# Mutational analysis of an antibody interface with ribosomal protein bS20c

The target was small ribosomal subunit protein bS20c from Rhodophyta.

Target sequence: MSKNLSATKRTQISIRNRFRNRIYKSTIKTLTKKYLASLHNSNYDHALSNLAILYSKIDKAIKRGVIHKNNGSRKKSSLARAMKNALQ

Starting antibody Fv, numbered sequentially along each chain: VH: QVQLQQPGAELVRPGASVKLSCKASGYTFTYYMDNWFKQRPDQGLEWIGRIIDVFGMIHYNQKFKDKAILTVDRSSSTAYMQLSSLTSEDSAVYYCTRSNLRSSNALVLAYWGQGTSVTVSS VL: DVVMTQTPLSLPVSLGDQASISCRSSQTLLNSYGTNYLHWYLQKPGQSPKLLIYKASNRASGVPDRFSGSGSGTDFTLKISRVEAEDLGVYFCSQSIRLPLTFGGGTKLEIK

Structure prediction before any mutation:
Amino acid sequence: MSKNLSATKRTQISIRNRFRNRIYKSTIKTLTKKYLASLHNSNYDHALSNLAILYSKIDKAIKRGVIHKNNGSRKKSSLARAMKNALQ
Amino acid sequence: QVQLQQPGAELVRPGASVKLSCKASGYTFTYYMDNWFKQRPDQGLEWIGRIIDVFGMIHYNQKFKDKAILTVDRSSSTAYMQLSSLTSEDSAVYYCTRSNLRSSNALVLAYWGQGTSVTVSS
Amino acid sequence: DVVMTQTPLSLPVSLGDQASISCRSSQTLLNSYGTNYLHWYLQKPGQSPKLLIYKASNRASGVPDRFSGSGSGTDFTLKISRVEAEDLGVYFCSQSIRLPLTFGGGTKLEIK
């Protein structure tokens, strides 16, 4: 009886965690596209705002264990370099 | 809500350098951009440059690229501008601004320091 | 560089009058999402610029509704419906869509 309730709770937590991890990754992917499109259209106000939001989402994903710290840092550096190159 | 504190005045000799500070206090932002401006009575407002330290980005007005160096100390939330090889043409009021990058108004300059009056005289 | 041209340079008024200030840009300030990156500031003697209107028509916090902004693209107008003594000073338009950031030359609002 009580073990069945504990197993159900763990299953619900696992489903919620998997869904939240997918949301983080999907959001980062979507924001990356918006950011790059803003750069290509020379829409630098949106590019700056999207990059700041993207940094925040990547940092949260690292804190939650969705993305490894080294991968997150590399992605942030690559995104910032894209802005620097576009403004050259 | 955010307050930007600048020293009121700086007296400097020609040929010297000066480092102007812009300290943020009150409610501060994690992701921010600082802009710097020069104002002379006969020249209006000129943009010197901006720094987005968290992104490792600095943009200079071409006119000021050999005159100004922008830095940020994140631990004290203080932006700095160093002006070098000072001449009488550098006598002006210098303002800093800070924008919240997370806002939909990141390119709107709502928060201004009170300005530092720099006087270059022998 | 985006050149910002303000007219008039000086605008003498009586208290209670309507005032109108024009700002023209050498390039469009309208971005691809329909936002105009044109802003208006008031600078009183001995003070830093204070934001009045952002993105052509939005009043900044604490700005009275007698101030209104209009226009799009390259032509913009700031209107003050009833000038009060506290409104006197120099008005600047600015653009923030392209680097370098640029300002109009200013319009001094003063008593006749």

All structures and effects described here were predicted, and none rests on a binding measurement.

## CDR-L1 and the first two heavy-chain loops

The first mutant, light-chain Ser32→Leu in CDR-L1, scored about level with the starting design. The serine had made no steady contact, and the leucine only grazed target Asn41, so its larger hydrophobic surface appeared to find little use. Elsewhere, heavy-chain Arg102 came to rest against target Ile53. The starting sequence remained the working design.

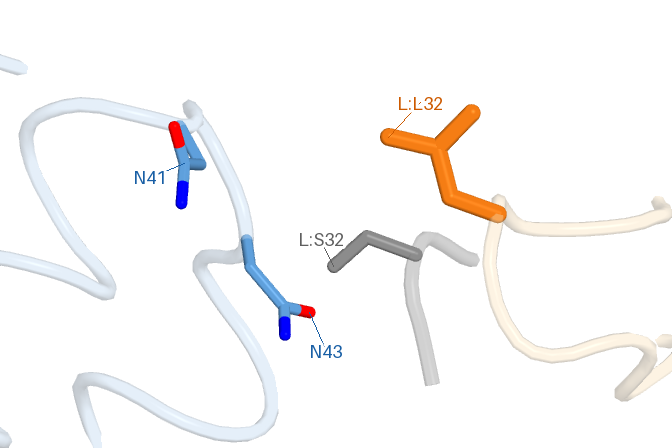
Light-chain Ser32→Leu is shown with target Asn41 and Asn43, with the old side chain in gray, the new one in orange and target residues in blue. Here and below, any dashes link polar atoms that lie close in one sampled model; the description keeps to bonds found in a majority of the models.

Heavy-chain Tyr31→Ala in CDR-H1 was predicted to impair binding. The tyrosine had lain against target Ala52, Tyr55 and Ser56 and formed a hydrogen bond to Asp59, whereas alanine scarcely reached Ala52. Heavy-chain Val54 and Gly56 also lost their respective contacts with target Tyr55 and Lys84. New packing against target Ile53 and Ala80 apparently did not compensate, and the tyrosine was retained.

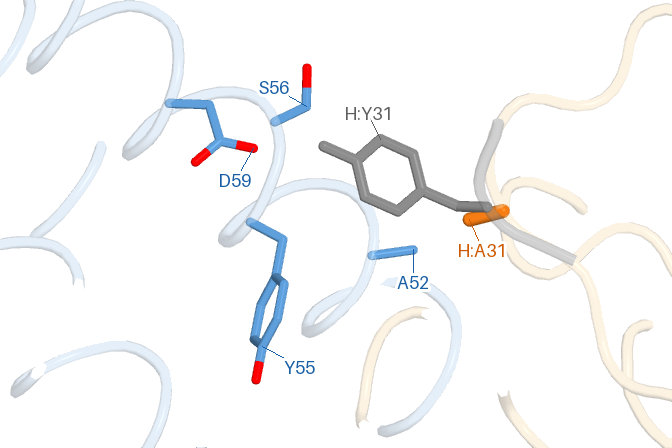
Heavy-chain Tyr31→Ala is shown with target Ala52, Tyr55, Ser56 and Asp59.

Heavy-chain Tyr31→Arg/Gly56→Asp combined with light-chain Tyr33→His/Tyr37→His scored far below the working design and was discarded. In the heavy chain, Arg31 contacted target Ala52 and Ser56 but not Tyr55 or Asp59, and Asp56 lacked the backbone hydrogen bond that glycine had made to target Lys84. In the light chain, His33 gained a hydrogen bond to target Asn43, but His37 gave up the tyrosine's hydrogen bond and close packing with target Asp45. The decline could not be assigned to any one mutation.

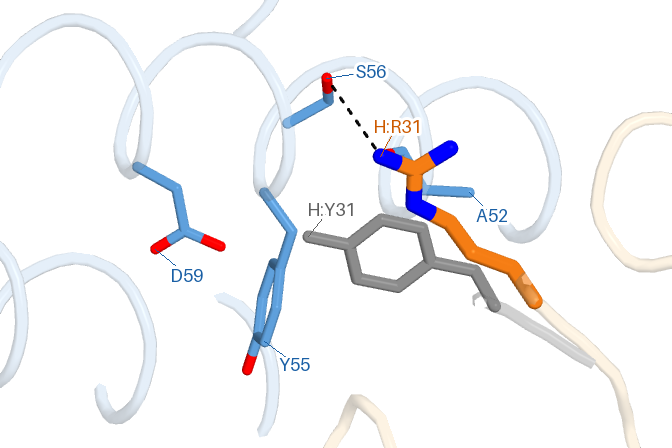
Heavy-chain Tyr31→Arg is shown with target Ala52, Tyr55, Ser56 and Asp59.

## The third loops and the surroundings of target Asp45

Heavy-chain Ser104→Arg in CDR-H3 was predicted to improve binding. Where the serine had only brushed target Asp45, the arginine extended along target His46 and Ser49 and formed hydrogen bonds to Ser49 and Asn50. A long side chain ending in hydrogen-bond donors probably suited this polar stretch of helix, which serine was too short to reach. This mutant became the working design.

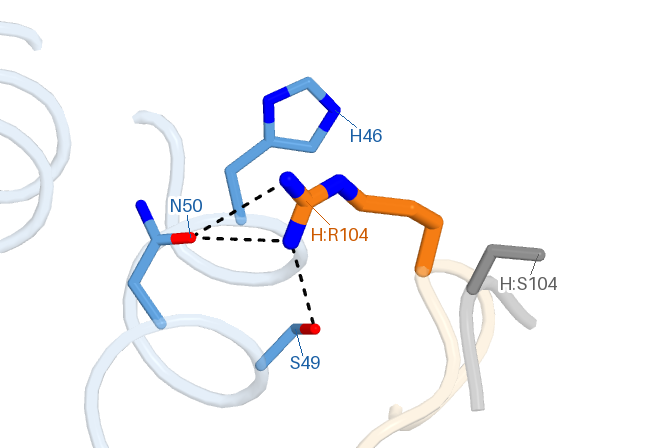
Heavy-chain Ser104→Arg is shown with target His46, Ser49 and Asn50.

Light-chain Ile97→Leu in CDR-L3 left predicted binding essentially unchanged. Neither isomer made steady contact with the target. Heavy-chain Ala106 gained a backbone hydrogen bond to target Asp45, and heavy-chain Leu107 met target Tyr44, but neither brought an evident benefit. The working design stayed as it was.

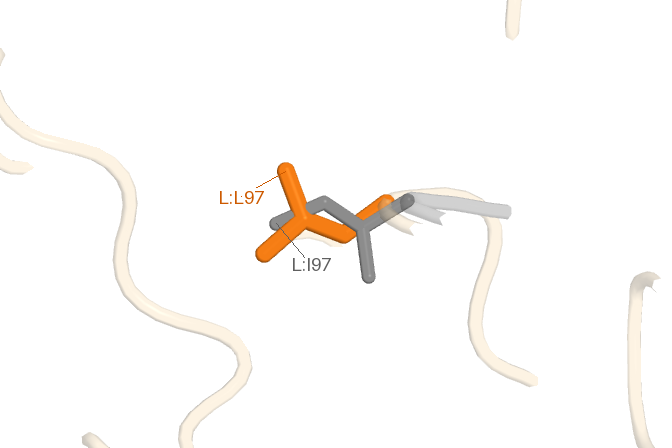
Light-chain Ile97→Leu is shown with no target residue near enough to be drawn.

The CDR-L1 mutant light-chain Tyr37→Arg scored below the working design. Both side chains lay against target Asp45, and the arginine replaced the tyrosine's hydrogen bond with a salt bridge. Charge pairing may not have repaid the cost of desolvating and ordering a flexible side chain where a rigid ring had already presented a hydroxyl. The tyrosine was kept.

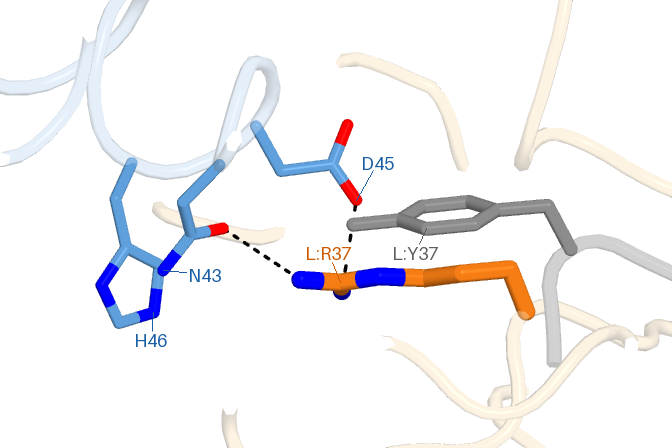
Light-chain Tyr37→Arg is shown with target Asn43, Asp45 and His46.

## The target surface from Asn41 to Asp59

Heavy-chain Tyr31→Ile/Val54→Arg/Met57→Ala/Leu101→Ile was predicted to impair binding severely and was not carried forward. Of the tyrosine's partners, Ile31 kept only target Ala52, while Ala57 lost the methionine's packing against target Met83 and Lys84. Arg54 traded contact with target Tyr55 for a salt bridge to Asp59. Ile101 touched target Leu48 and Ala52 but lacked the leucine's main-chain hydrogen bond to Ser49. Hydrogen bonds to target Asp45 and Lys84 also disappeared, so the result plausibly reflected several losses together.

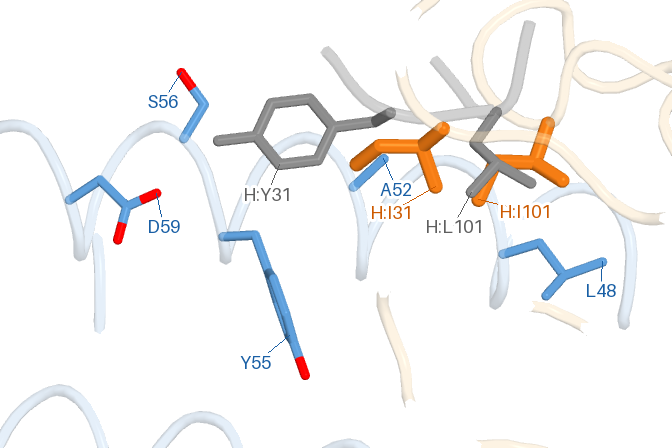
Heavy-chain Tyr31→Ile/Leu101→Ile is shown with target Leu48, Ala52, Tyr55, Ser56 and Asp59.

Heavy-chain Asn105→Lys in CDR-H3 scored on a par with the working design and was not adopted. Both residues merely skimmed target Asp45, and the added positive charge formed no salt bridge with it. Heavy-chain Arg102 gained contact with target Ala52, to no clear effect.

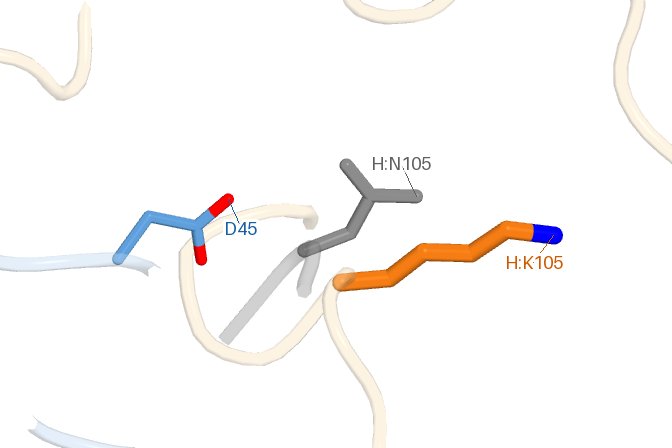
Heavy-chain Asn105→Lys is shown with target Asp45.

In the same loop, heavy-chain Leu107→Trp made little difference to predicted binding. The leucine had rested against target Asp45 and Leu48, with a backbone hydrogen bond to Asp45, whereas the tryptophan made only slight contact with Leu48. The contacts did not explain why this loss was tolerated. Leucine stayed in the working design.

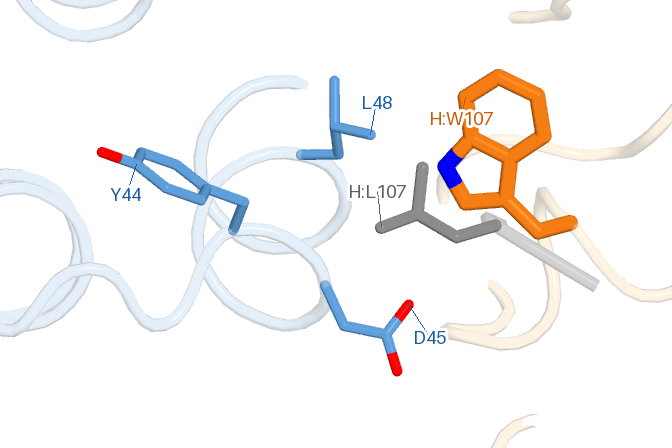
Heavy-chain Leu107→Trp is shown with target Tyr44, Asp45 and Leu48.

Light-chain Ser32→Thr scored about the same as the working design and was set aside. In this background the serine formed a hydrogen bond to the backbone of target Asn41. Threonine, which also carries a hydroxyl, preserved that bond, and its extra methyl group added no contact.

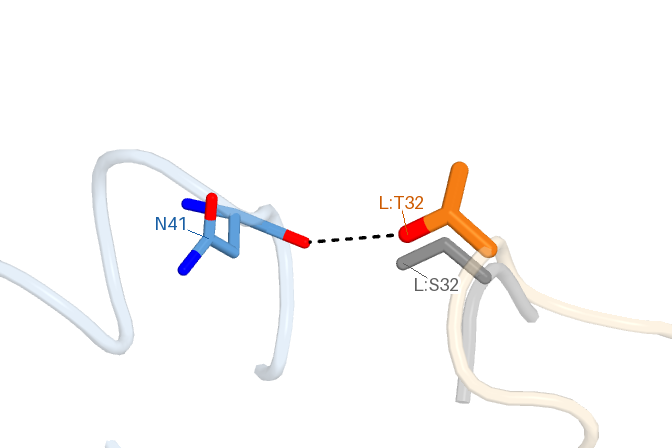
Light-chain Ser32→Thr is shown with target Asn41.

With heavy-chain Arg104→Val, the antibody scored below the working design. Valine made no steady contact, forfeiting the arginine's interactions with target His46, Ser49 and Asn50. Since both serine and valine fared worse than arginine, the position seemed to reward reach, perhaps together with a polar tip. Arginine was retained.

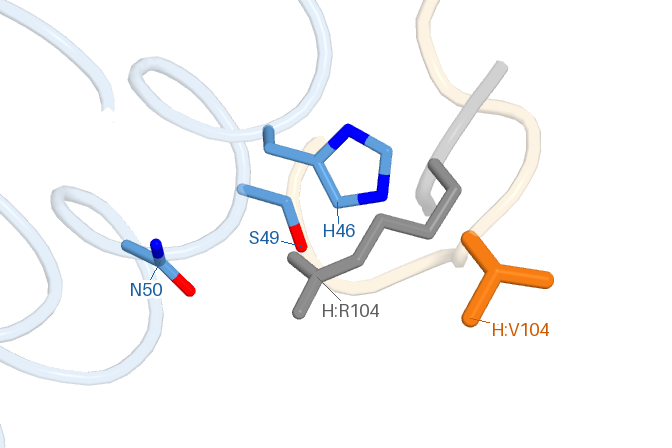
Heavy-chain Arg104→Val is shown with target His46, Ser49 and Asn50.

## CDR-H2 and the adjoining target helices

Heavy-chain Phe55→Tyr was predicted to be roughly neutral and was not kept. The phenylalanine had packed against target Leu51, Ala52 and Tyr55. The new ring still met Leu51 and Tyr55, and the residue formed hydrogen bonds to the target backbone at Leu48 and Ala52. Those bonds may have done no more than offset the cost of burying a hydroxyl in a largely hydrophobic patch.

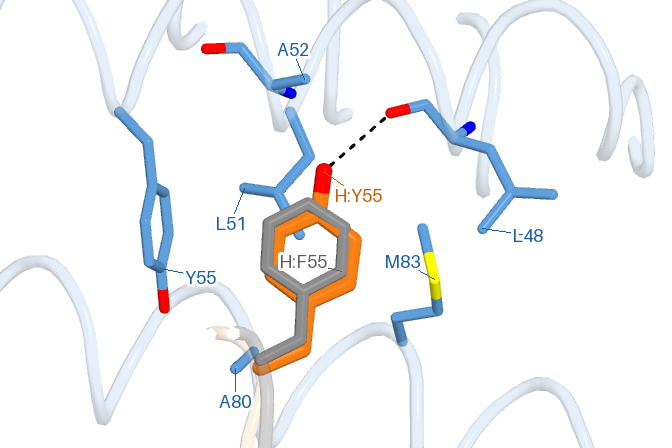
Heavy-chain Phe55→Tyr is shown with target Leu48, Leu51, Ala52, Tyr55, Ala80 and Met83.

Heavy-chain Met57→Ile scored above the working design and replaced it. Isoleucine preserved the packing against target Met83 and Lys84, and heavy-chain His59 gained contact with target Leu87. Hydrogen bonds were lost, however, from heavy-chain Tyr31 and Gly56 and light-chain Tyr37 to target Asp59, Lys84 and Asp45, respectively. The contacts alone thus did not explain the gain, although a stiffer, branched side chain might have covered the same surface at a lower entropic cost.

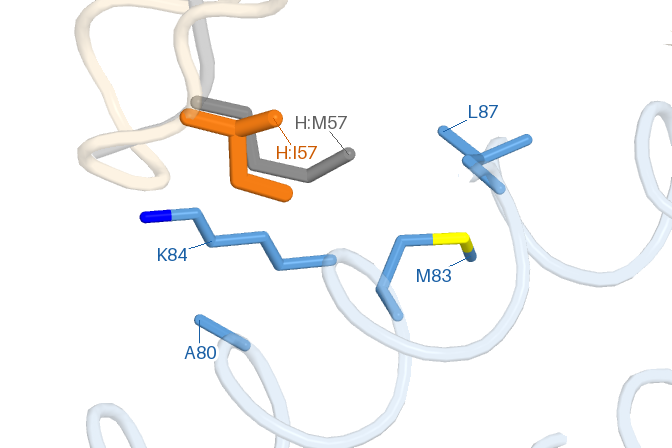
Heavy-chain Met57→Ile is shown with target Ala80, Met83, Lys84 and Leu87.

## Loops across both chains

Heavy-chain Ile57→Ala/Asn105→Ile/Val108→Tyr together with light-chain Tyr33→Asn scored far below the working design and was rejected. Heavy-chain Ala57 could not reach target Met83 or Lys84, and light-chain Asn33 only grazed target Asn43, against which the tyrosine had packed. Heavy-chain Ile105 lost a marginal contact with target Asp45, while heavy-chain Tyr108 gained a hydrogen bond to it. Other CDR-H3 residues lost hydrogen bonds to target Asp45, Ser49 and Ser56. Alanine at heavy-chain position 57 had now appeared in two strongly disfavored mutants, which suggested a cost without isolating it.

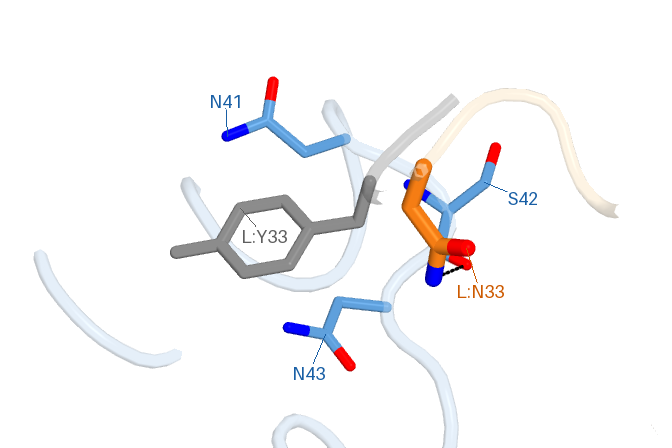
Light-chain Tyr33→Asn is shown with target Asn41, Ser42 and Asn43.

Heavy-chain Tyr31→Glu/Ala106→Ser together with light-chain Leu30→Gln/Ile97→Leu was predicted to improve binding, and all four mutations were carried forward. Heavy-chain Glu31 kept only slight contact with target Ala52, and heavy-chain Ser106 exchanged a backbone hydrogen bond to target Asp45 for glancing contacts with Asp45 and Leu48. Light-chain position 30 still made no steady contact, but light-chain Leu97, earlier neutral on its own, now packed against target Tyr44.

Elsewhere, heavy-chain Met33 and Phe55 settled against target Leu48, and heavy-chain His59 against target Lys84. Heavy-chain Val54 left target Tyr55, heavy-chain Arg102 lost its hydrogen bond to target Ser56, and heavy-chain Arg104 no longer lay near the like charge of target Lys34. Added hydrophobic packing and reduced repulsion may have outweighed the losses, although no single mutation could be credited.

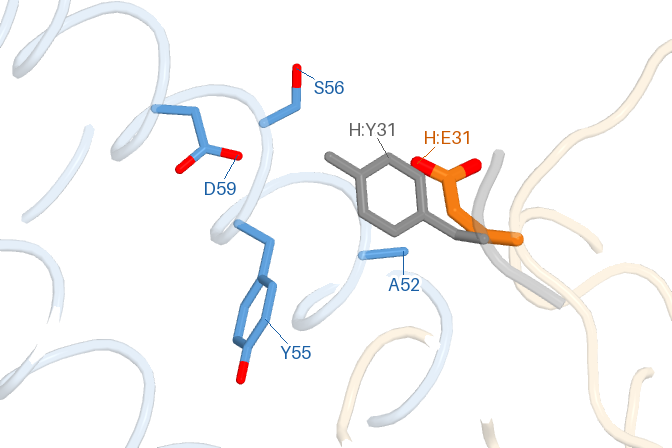
Heavy-chain Tyr31→Glu is shown with target Ala52, Tyr55, Ser56 and Asp59.

## The interface as a whole

This mutant was the best overall, scoring far above the starting design with a confidently predicted interface. It carried heavy-chain Tyr31→Glu/Met57→Ile/Ser104→Arg/Ala106→Ser and light-chain Leu30→Gln/Ile97→Leu.

Final design: VH: QVQLQQPGAELVRPGASVKLSCKASGYTFTEYMDNWFKQRPDQGLEWIGRIIDVFGIIHYNQKFKDKAILTVDRSSSTAYMQLSSLTSEDSAVYYCTRSNLRSRNSLVLAYWGQGTSVTVSS VL: DVVMTQTPLSLPVSLGDQASISCRSSQTLQNSYGTNYLHWYLQKPGQSPKLLIYKASNRASGVPDRFSGSGSGTDFTLKISRVEAEDLGVYFCSQSLRLPLTFGGGTKLEIK

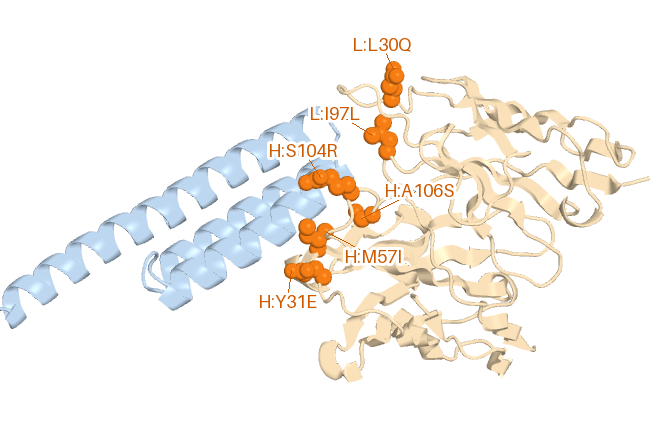
The final complex is shown with the target in pale blue, the antibody in pale orange and the side chains that differ from the start as orange spheres.

The predictions favored a binder that covered the target's hydrophobic helical surface. An aromatic ring at heavy-chain position 55 met target Leu48, Leu51, Ala52 and Tyr55, with heavy-chain Met33 and Leu101 also covering Leu48. Isoleucine was preferred at heavy-chain position 57, against target Met83 and Lys84. Heavy-chain His59 and light-chain Leu99 covered target Leu87, while heavy-chain Leu107 and light-chain Leu97 met target Tyr44.

On the polar side, the predictions favored arginine at heavy-chain position 104, although only its packing against target His46 persisted in the final design. They also favored tyrosine at light-chain position 37, hydrogen-bonded to target Asn43 and Asp45, beside a salt bridge from light-chain Lys55 to Asp45. Light-chain Asn31, Ser32 and Tyr33 formed hydrogen bonds along target residues 41 to 43, and the backbone of heavy-chain Leu101 and Arg102 held target Ser49.

The predictions argued against short side chains at heavy-chain position 104, arginine at light-chain position 37 and, less certainly, alanine at heavy-chain position 57. Truncating heavy-chain Tyr31 alone was unfavorable, although its ring proved dispensable in one combination that gained packing elsewhere. A new salt bridge or hydrogen bond was not in itself enough to improve predicted binding.